The starting design is an 86-residue helical minibinder against the Tir chaperone family protein CesT from Alphaproteobacteria.

Target sequence: MTNDNTRFADYVTRCCEVLGLPVGPVTGDSYMFQVADRWIELKANAGGDLVSFAAMVYMAPADVPVRPDLVCGFNVRYLFDGGFSLLHDRETDRLYLCRPHQLEALDPRAIRDELIDFAERAANVGTWYIRSSEENSENTGGGSSSFSTGNLVGS

Starting design: RERISDLYFLAAQVIMELAEAADKELAEEFQQLAQAVYRESMKNPLTEEAKRLLKKVAKALKKVEKKRGFKKIVRKARKLIKRIVR

This is the structural model for those sequences.
Amino acid sequence: MTNDNTRFADYVTRCCEVLGLPVGPVTGDSYMFQVADRWIELKANAGGDLVSFAAMVYMAPADVPVRPDLVCGFNVRYLFDGGFSLLHDRETDRLYLCRPHQLEALDPRAIRDELIDFAERAANVGTWYIRSSEENSENTGGGSSSFSTGNLVGS
Amino acid sequence: RERISDLYFLAAQVIMELAEAADKELAEEFQQLAQAVYRESMKNPLTEEAKRLLKKVAKALKKVEKKRGFKKIVRKARKLIKRIVR
């Protein structure tokens, strides 16, 4: 009797409650609201057991190509460290931070902190992308880092 | 030079400023309107919903244009609407 949309709708309602937001009708597999001045989309999979958080981190100007090397570098670094991925929507030239969660693994008491953490990470990724794209466009001459061995920091 | 979807994104941000300044029921209306405008801004090309949303924004601005504390935000929103309609 319970369809896939019921768990998602219940999760969305709980998110709105802990954030102090009004909740509209939850139809379909997507819902969005603002957390820490940033739009977050919640998106369910067809099975109803996953919810992904997604937020835009960068809007490329029309004549400035998105740097695929920066996107791929982010994904190599962070997919296995927290499950974050950076997605390029080529129709709007926007970058989105995405992180899937299993609904049964989400702690209801941590919902607010998880959403705030995601919003803050999205802001930091946006800042990182802008700085990285500007530094590389000014060209460092050699194009590669000559980082000395004593300055490497592990995660 | 600006994509019209980017102008809709900026409009959604300004509508949230209205929501933050508004009383409870009006704030809920602005929050829902901002959500719809933001969702439309994620599309290229925009759908037929874009024109309906623009009319809704114009109507919502009229509700608050004479209220204290809204003049600056309303002017900002109207500038965006003019840029959207050309």
């Amino acid at each position: 009797m319970t369809n896939d949309n019921t768990r998602f709708a219940d999760y969305v309602t709980r998110c709105c409650e802990v954030l102090g937001l009004p909740v509209g009708p939850v139809t379909g597999d997507s819902y969005m609201f603002q957390v820490a001045d940033r739009w977050i989309e919640l998106k369910a999979n067809a099975g109803g057991d996953l919810v992904s958080f997604a937020a835009m981190v960068y809007m490329a100007p029309a004549d400035v190509p998105v740097r695929p090397d920066l996107v791929c570098g982010f994904n190599v670094r962070y997919l296995f460290d927290g499950g974050f991925s950076l997605l390029h929507d080529r129709e709007t030239d926007r970058l989105y931070l995405c992180r899937p969660h299993q609904l049964e693994a989400l702690d209801p008491r941590a919902i607010r902190d998880e959403l705030i953490d995601f919003a803050e990470r999205a802001a930091n990724v946006g800042t990182w992308y802008i700085r990285s794209s500007e530094e590389n466009s000014e060209n460092t001459g050699g194009g590669s880092s000559s980082f000395s061995t004593g300055n490497l920091v592990g995660s | 030079r600006e994509r019209i979807s980017d102008l809709y994104f900026l409009a959604a941000q300004v509508i949230m400023e209205l929501a933050e300044a508004a009383d409870k029921e009006l704030a809920e209306e602005f929050q829902q309107l901002a959500q719809a405008v933001y969702r439309e801004s994620m599309k290229n090309p925009l759908t037929e919903e874009a024109k309906r949303l623009l009319k809704k924004v114009a109507k919502a601005l009229k509700k608050v244009e004479k209220k204290r504390g809204f003049k600056k935000i309303v002017r900002k929103a109207r500038k965006l609407i003019k840029r959207i309609v050309r």

Binder helices 1 and 2 lie across the target's strands. Binder F9, M16, Y38 and M42 cover a largely hydrophobic patch that includes target M32, W39, M56, M59 and Y96. Binder R3 and D6 form salt bridges with target D93 and R94, respectively. All structures and binding effects here are computed, and none has been tested experimentally.

## Variant 1: F70L

Binder F70, in helix 4, has no consistent contact with the target. If F70L goes ahead, the starting design is predicted to remain the better binder. Leucine makes no lasting contact either, so the interface does not explain the loss. F70 stays.

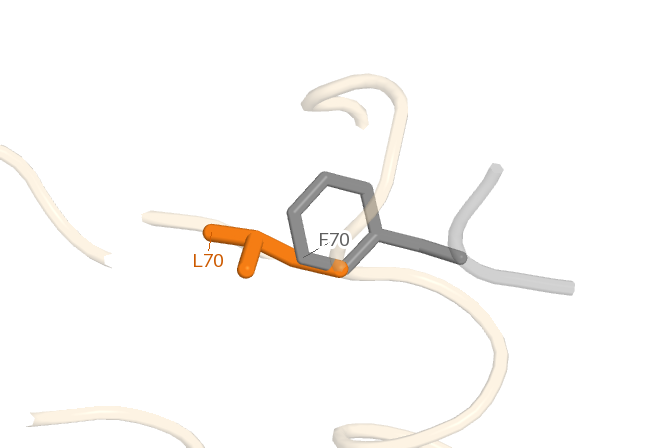
F70L, with the old side chain gray and the new one orange; target residues, blue in close-ups, are too distant to appear. Throughout, dashed lines are the polar contacts of just the one model drawn; the text goes by what most predictions agree on, which may be fewer bonds.

## Variant 2: R3W and Q13I

Besides pairing with target D93, binder loop residue R3 touches target A62 and hydrogen-bonds to the A60 backbone. Binder Q13, in helix 1, hydrogen-bonds to target Q34 and W39. Predicted affinity for the pair is sharply down. No reliable bound arrangement emerges, and both mutations are dropped. Lost polar anchoring is a plausible cause, though neither site is tested alone.

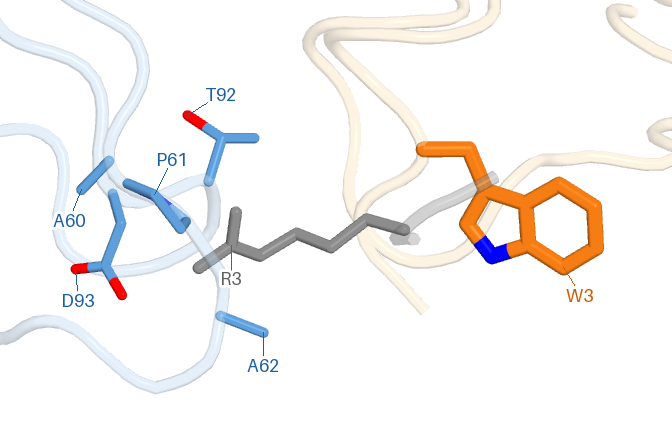
R3W overlaid on the earlier design's pose, with target A60, P61, A62, T92 and D93.

## Variant 3: Q35R

Binder Q35, in helix 2, rests against target M32 and W39 and hydrogen-bonds to the M32 backbone. Modeled binding after Q35R is tentatively improved. Arginine gives up that bond and the W39 contact, lying along target Y31 and M32 instead. Reaching the aromatic Y31 may outweigh those losses. Q35R is carried forward.

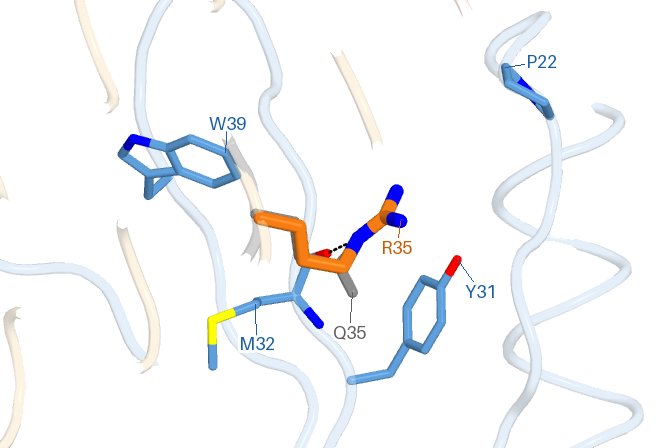
Q35R with target P22, Y31, M32 and W39.

## Variant 4: E20N and M42Y

Binder E20, in helix 1, sits near the similarly charged target D37, while binder M42, in helix 2, nestles against target M32 and Y96. With these mutations, the design is expected to fall far behind the best so far. It cannot be placed confidently and is set aside. Removing charge repulsion ought to help, which makes the bulky tyrosine the likelier, but unproven, cause.

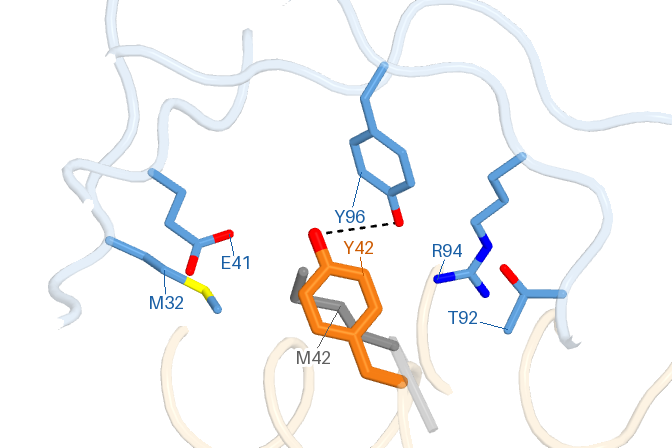
M42Y with target M32, E41, T92, R94 and Y96.

## Variant 5: D6A and K43R

Binder D6, in helix 1, touches target M59 and pairs with target R94; binder loop residue K43 grazes target T92. The affinity estimate drops steeply. The model finds no dependable pose, and neither mutation is kept. Alanine cannot form the salt bridge, which may account for the loss.

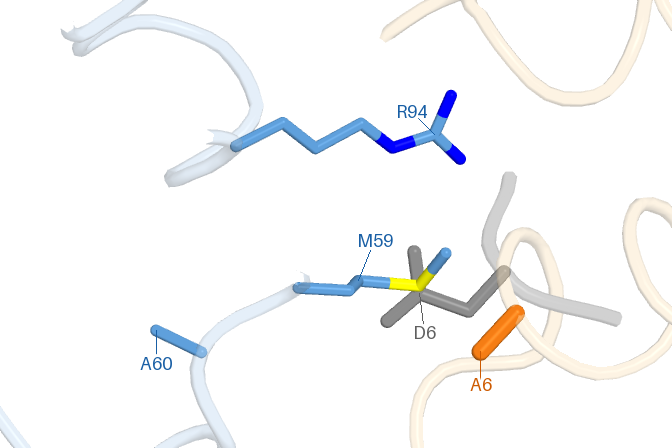
D6A with target M59, A60 and R94.

## Variant 6: F9T

Binder F9, in helix 1, presses against target M56 and M59. Predicted binding after F9T is tentatively reduced. Threonine still reaches both methionines and adds a hydrogen bond to target R94, but binder Q13 loses its bond to target W39. A small polar group probably fills this hydrophobic site less well than a ring. F9 stays.

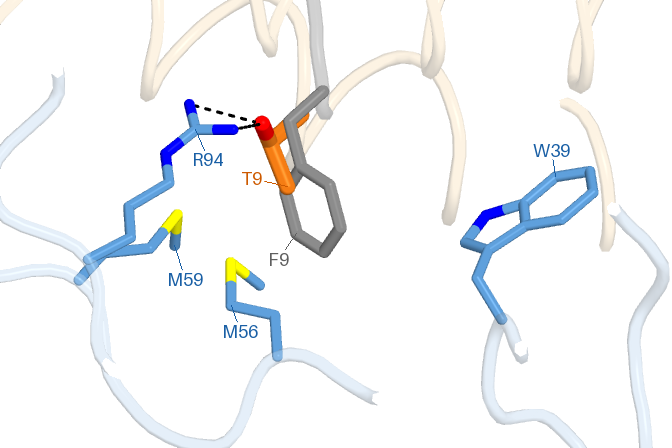
F9T with target W39, M56, M59 and R94.

## Variant 7: D6M and Y38W

Binder D6 contacts target M59 and R94, and binder Y38, in helix 2, lies on target M32 and W39. If both change, the best design so far is predicted to bind far better than the variant. The new contacts are unresolved, and the pair is discarded. Methionine removes the charge facing target R94, and tryptophan may crowd its site; either could be responsible.

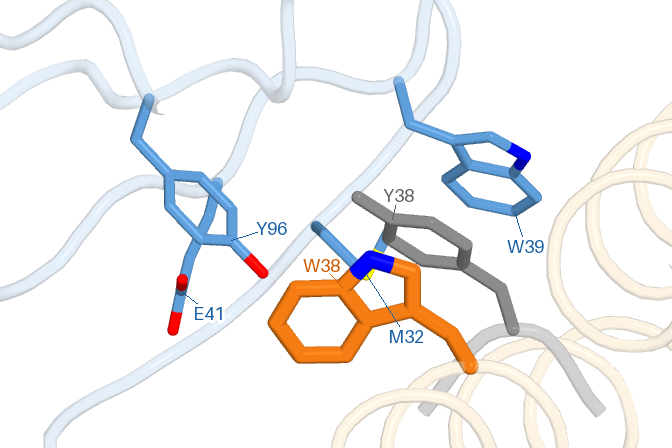
Y38W with target M32, W39, E41 and Y96.

## Variant 8: E20Y and A34W

Binder E20 faces target D37, and the small binder A34, in helix 2, abuts target W39. Computed affinity is down by a wide margin. No convincing complex forms in the model, and both mutations are dropped. There may be no room for tryptophan against target W39, although E20Y could also contribute.

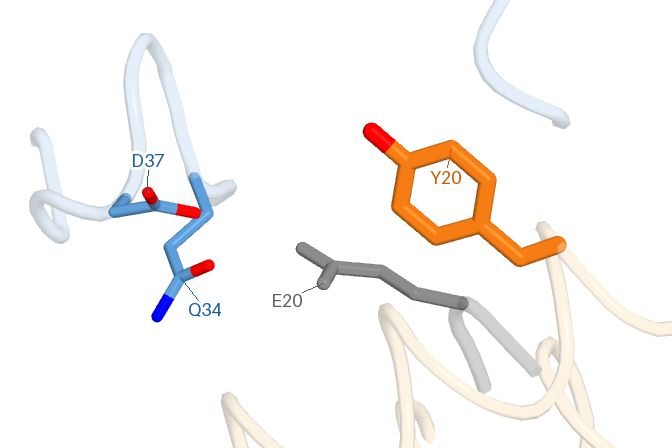
E20Y overlaid on the earlier design's pose, with target Q34 and D37.

## Variant 9: K43F

Binder K43 only brushes target T92. Binding after K43F looks weaker in the prediction. Phenylalanine finds no stable partner on the target, perhaps leaving a hydrophobic ring exposed on the loop, but the contacts explain little. K43 stays.

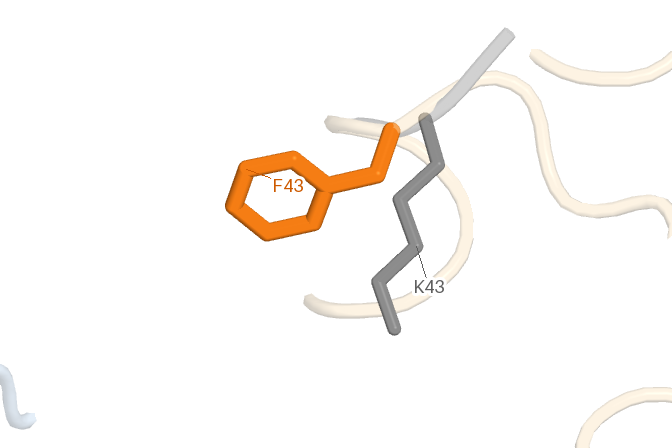
K43F, with no target residue near enough to draw.

## Variant 10: M42A

Binder M42 sits against target M32 and Y96. If it shrinks to alanine, the best design so far is expected to remain the stronger binder. Alanine loses target M32 and only skims target D89, T92, R94 and Y96, probably leaving the site underfilled. M42 is retained.

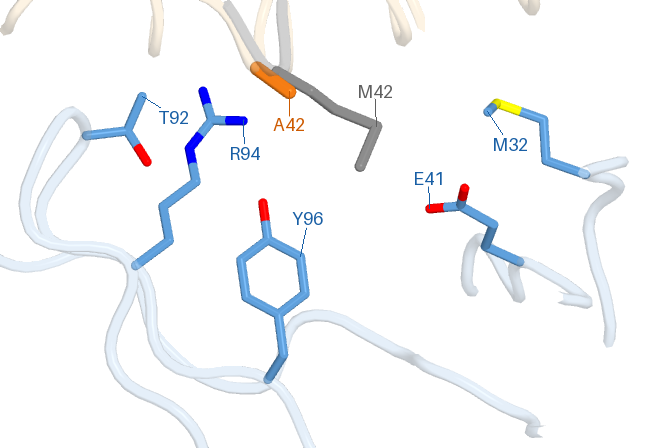
M42A with target M32, E41, T92, R94 and Y96.

## Variant 11: Q32L and R35Q

Binder Q32, in helix 2, has no regular target contact, while binder R35 lies along target Y31 and M32. Predicted affinity for the pair is up. Leucine reaches target P22, and the restored glutamine hydrogen-bonds to target Y31 while touching target M32 and W39. Both are carried forward. The design now differs from the start only by Q32L, suggesting a benefit from hydrophobic contact with the proline.

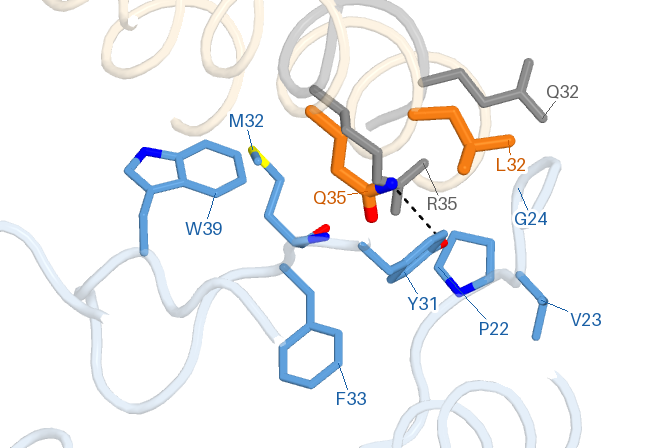
R35Q and Q32L with target P22, V23, G24, Y31, M32, F33 and W39.

## Variant 12: R1G and K43R

Binder loop residues R1 and K43 lightly touch target A62 and T92, respectively. Modeled binding after both mutations is about unchanged. The replacements make the same glancing contacts, suggesting that neither position carries much of the interface. The pair is not adopted.

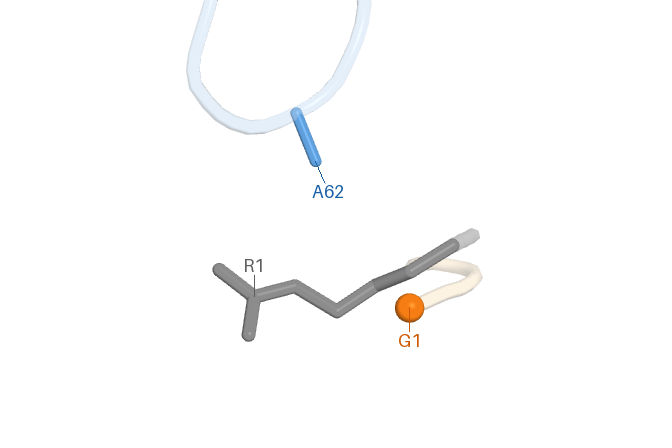
R1G with target A62.

## Variant 13: Y38F and R39Y

Binder Y38 covers target M32 and W39; its neighbor R39 touches target M32 and hydrogen-bonds to the side chain and backbone of target S30. With both replaced, the design is predicted to trail the best so far badly. Phenylalanine keeps the packing partners, but the new tyrosine retains only target M32, and binder R3 loses its packing against target D93. The missing S30 bonds are a likely cause, though Y38F may share the blame. Neither is kept.

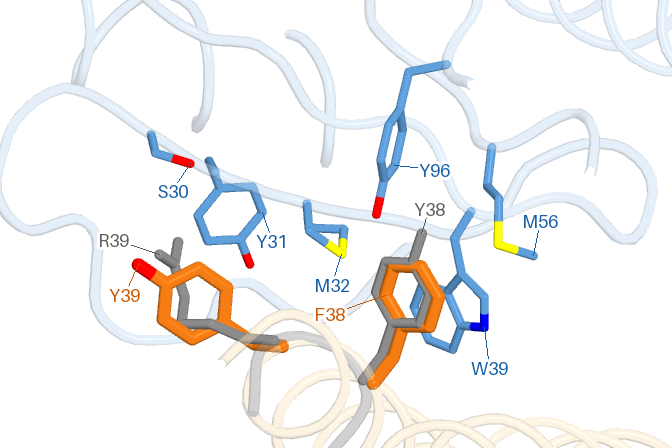
Y38F and R39Y with target S30, Y31, M32, W39, M56 and Y96.

## Variant 14: M42F

Binder M42, against target M32 and Y96, becomes aromatic. The affinity estimate falls sharply. No trustworthy pose remains, so M42 stays. Together with the alanine and tyrosine variants, this suggests a site that needs filling by a flexible chain rather than a rigid ring.

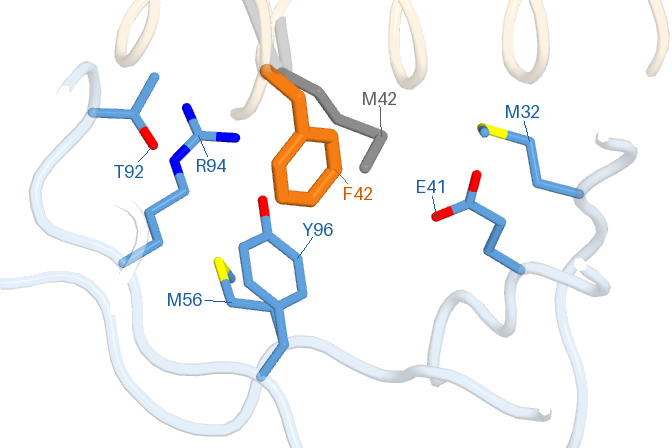
M42F overlaid on the earlier design's pose, with target M32, E41, M56, T92, R94 and Y96.

## Variant 15: S5G and E20K

In helix 1, binder S5 hydrogen-bonds through its backbone to target R94, and binder E20 remains close to target D37. Predicted binding after the pair is tentatively improved. Glycine preserves the backbone bond, and lysine forms a salt bridge with target D37. Turning repulsion into attraction is a plausible explanation, though the two effects are not separated. Both are carried forward.

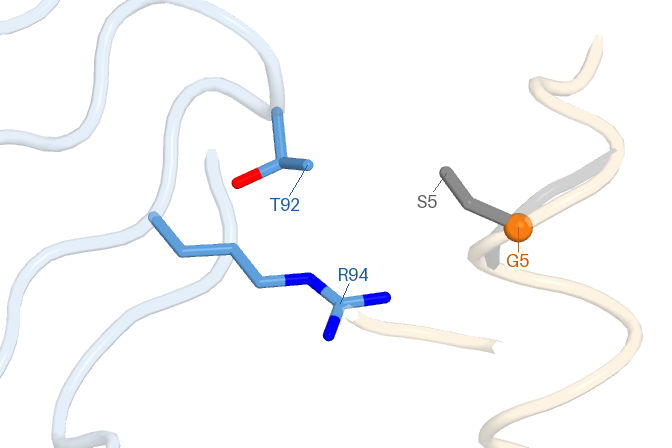
S5G with target T92 and R94.

## Variant 16: R3Q and L32V

Binder R3 engages target A60, A62 and D93, and binder L32 touches target P22. If these mutations go ahead, the best design so far is expected to stay far stronger. The variant has no reliable placement and is dropped. Glutamine cannot supply the salt bridge, and valine may be too short to reach the proline.

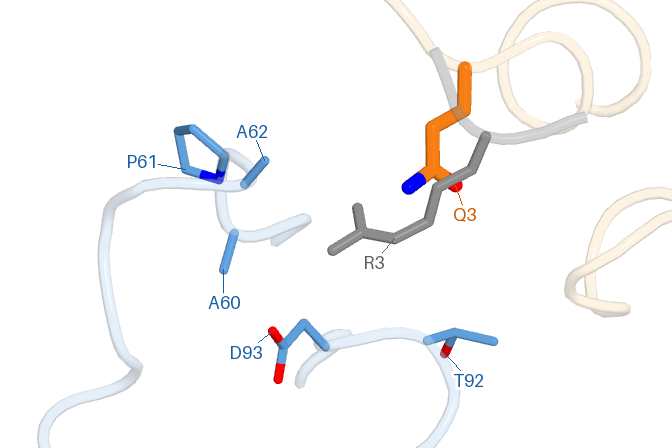
R3Q with target A60, P61, A62, T92 and D93.

## Variant 17: Q13N and A34G

Binder Q13 hydrogen-bonds to target Q34 and W39, and binder A34 rests on that same tryptophan. Computed affinity is up. Asparagine keeps both bonds, while glycine scarcely meets the ring. Binder F9 now reaches target W39, and binder R39 gains a bond to the backbone of target S30. The two smaller residues may together let the helices settle closer. Both are kept.

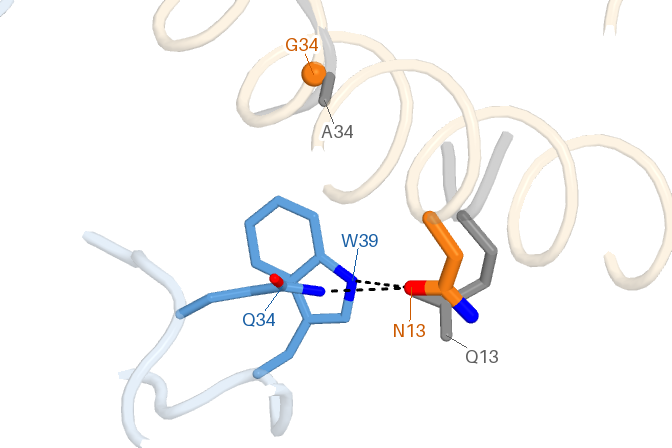
Q13N and A34G with target Q34 and W39.

## Final design

Variant 17 is the best overall, carrying S5G, Q13N, E20K, Q32L and A34G. It is predicted to bind far better than the start, with a confidently modeled interface.

Final sequence: RERIGDLYFLAANVIMELAKAADKELAEEFQLLGQAVYRESMKNPLTEEAKRLLKKVAKALKKVEKKRGFKKIVRKARKLIKRIVR

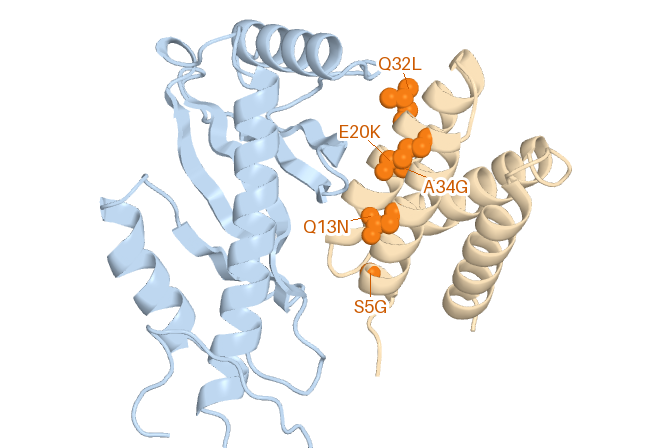
The final complex, with the target pale blue, the binder pale orange and side chains that differ from the start as orange spheres.

## What this target wants

The predictions favor a closely fitted hydrophobic center: on the binder, an aromatic F9, flexible M16 and M42, and the Y38 ring, spread over target M32, W39, M56, M59 and Y96. Beside target W39, they favor a short hydrogen-bonding residue at binder position 13 together with a tiny one at 34. Binder L32 appears helpful, although its contact with target P22 is not evident in the final complex.

Around that center, they favor complementary charges, with binder R3, D6 and K20 facing target D93, R94 and D37, and hydrogen bonds from binder Q35 and R39 to target Y31 and S30.

Single mutations argue against threonine at binder position 9, alanine or phenylalanine at 42, phenylalanine at 43 and leucine at 70. Paired mutations suggest, less directly, avoiding bulk at binder position 34 and loss of the charged side chains at 3, 6 and 39.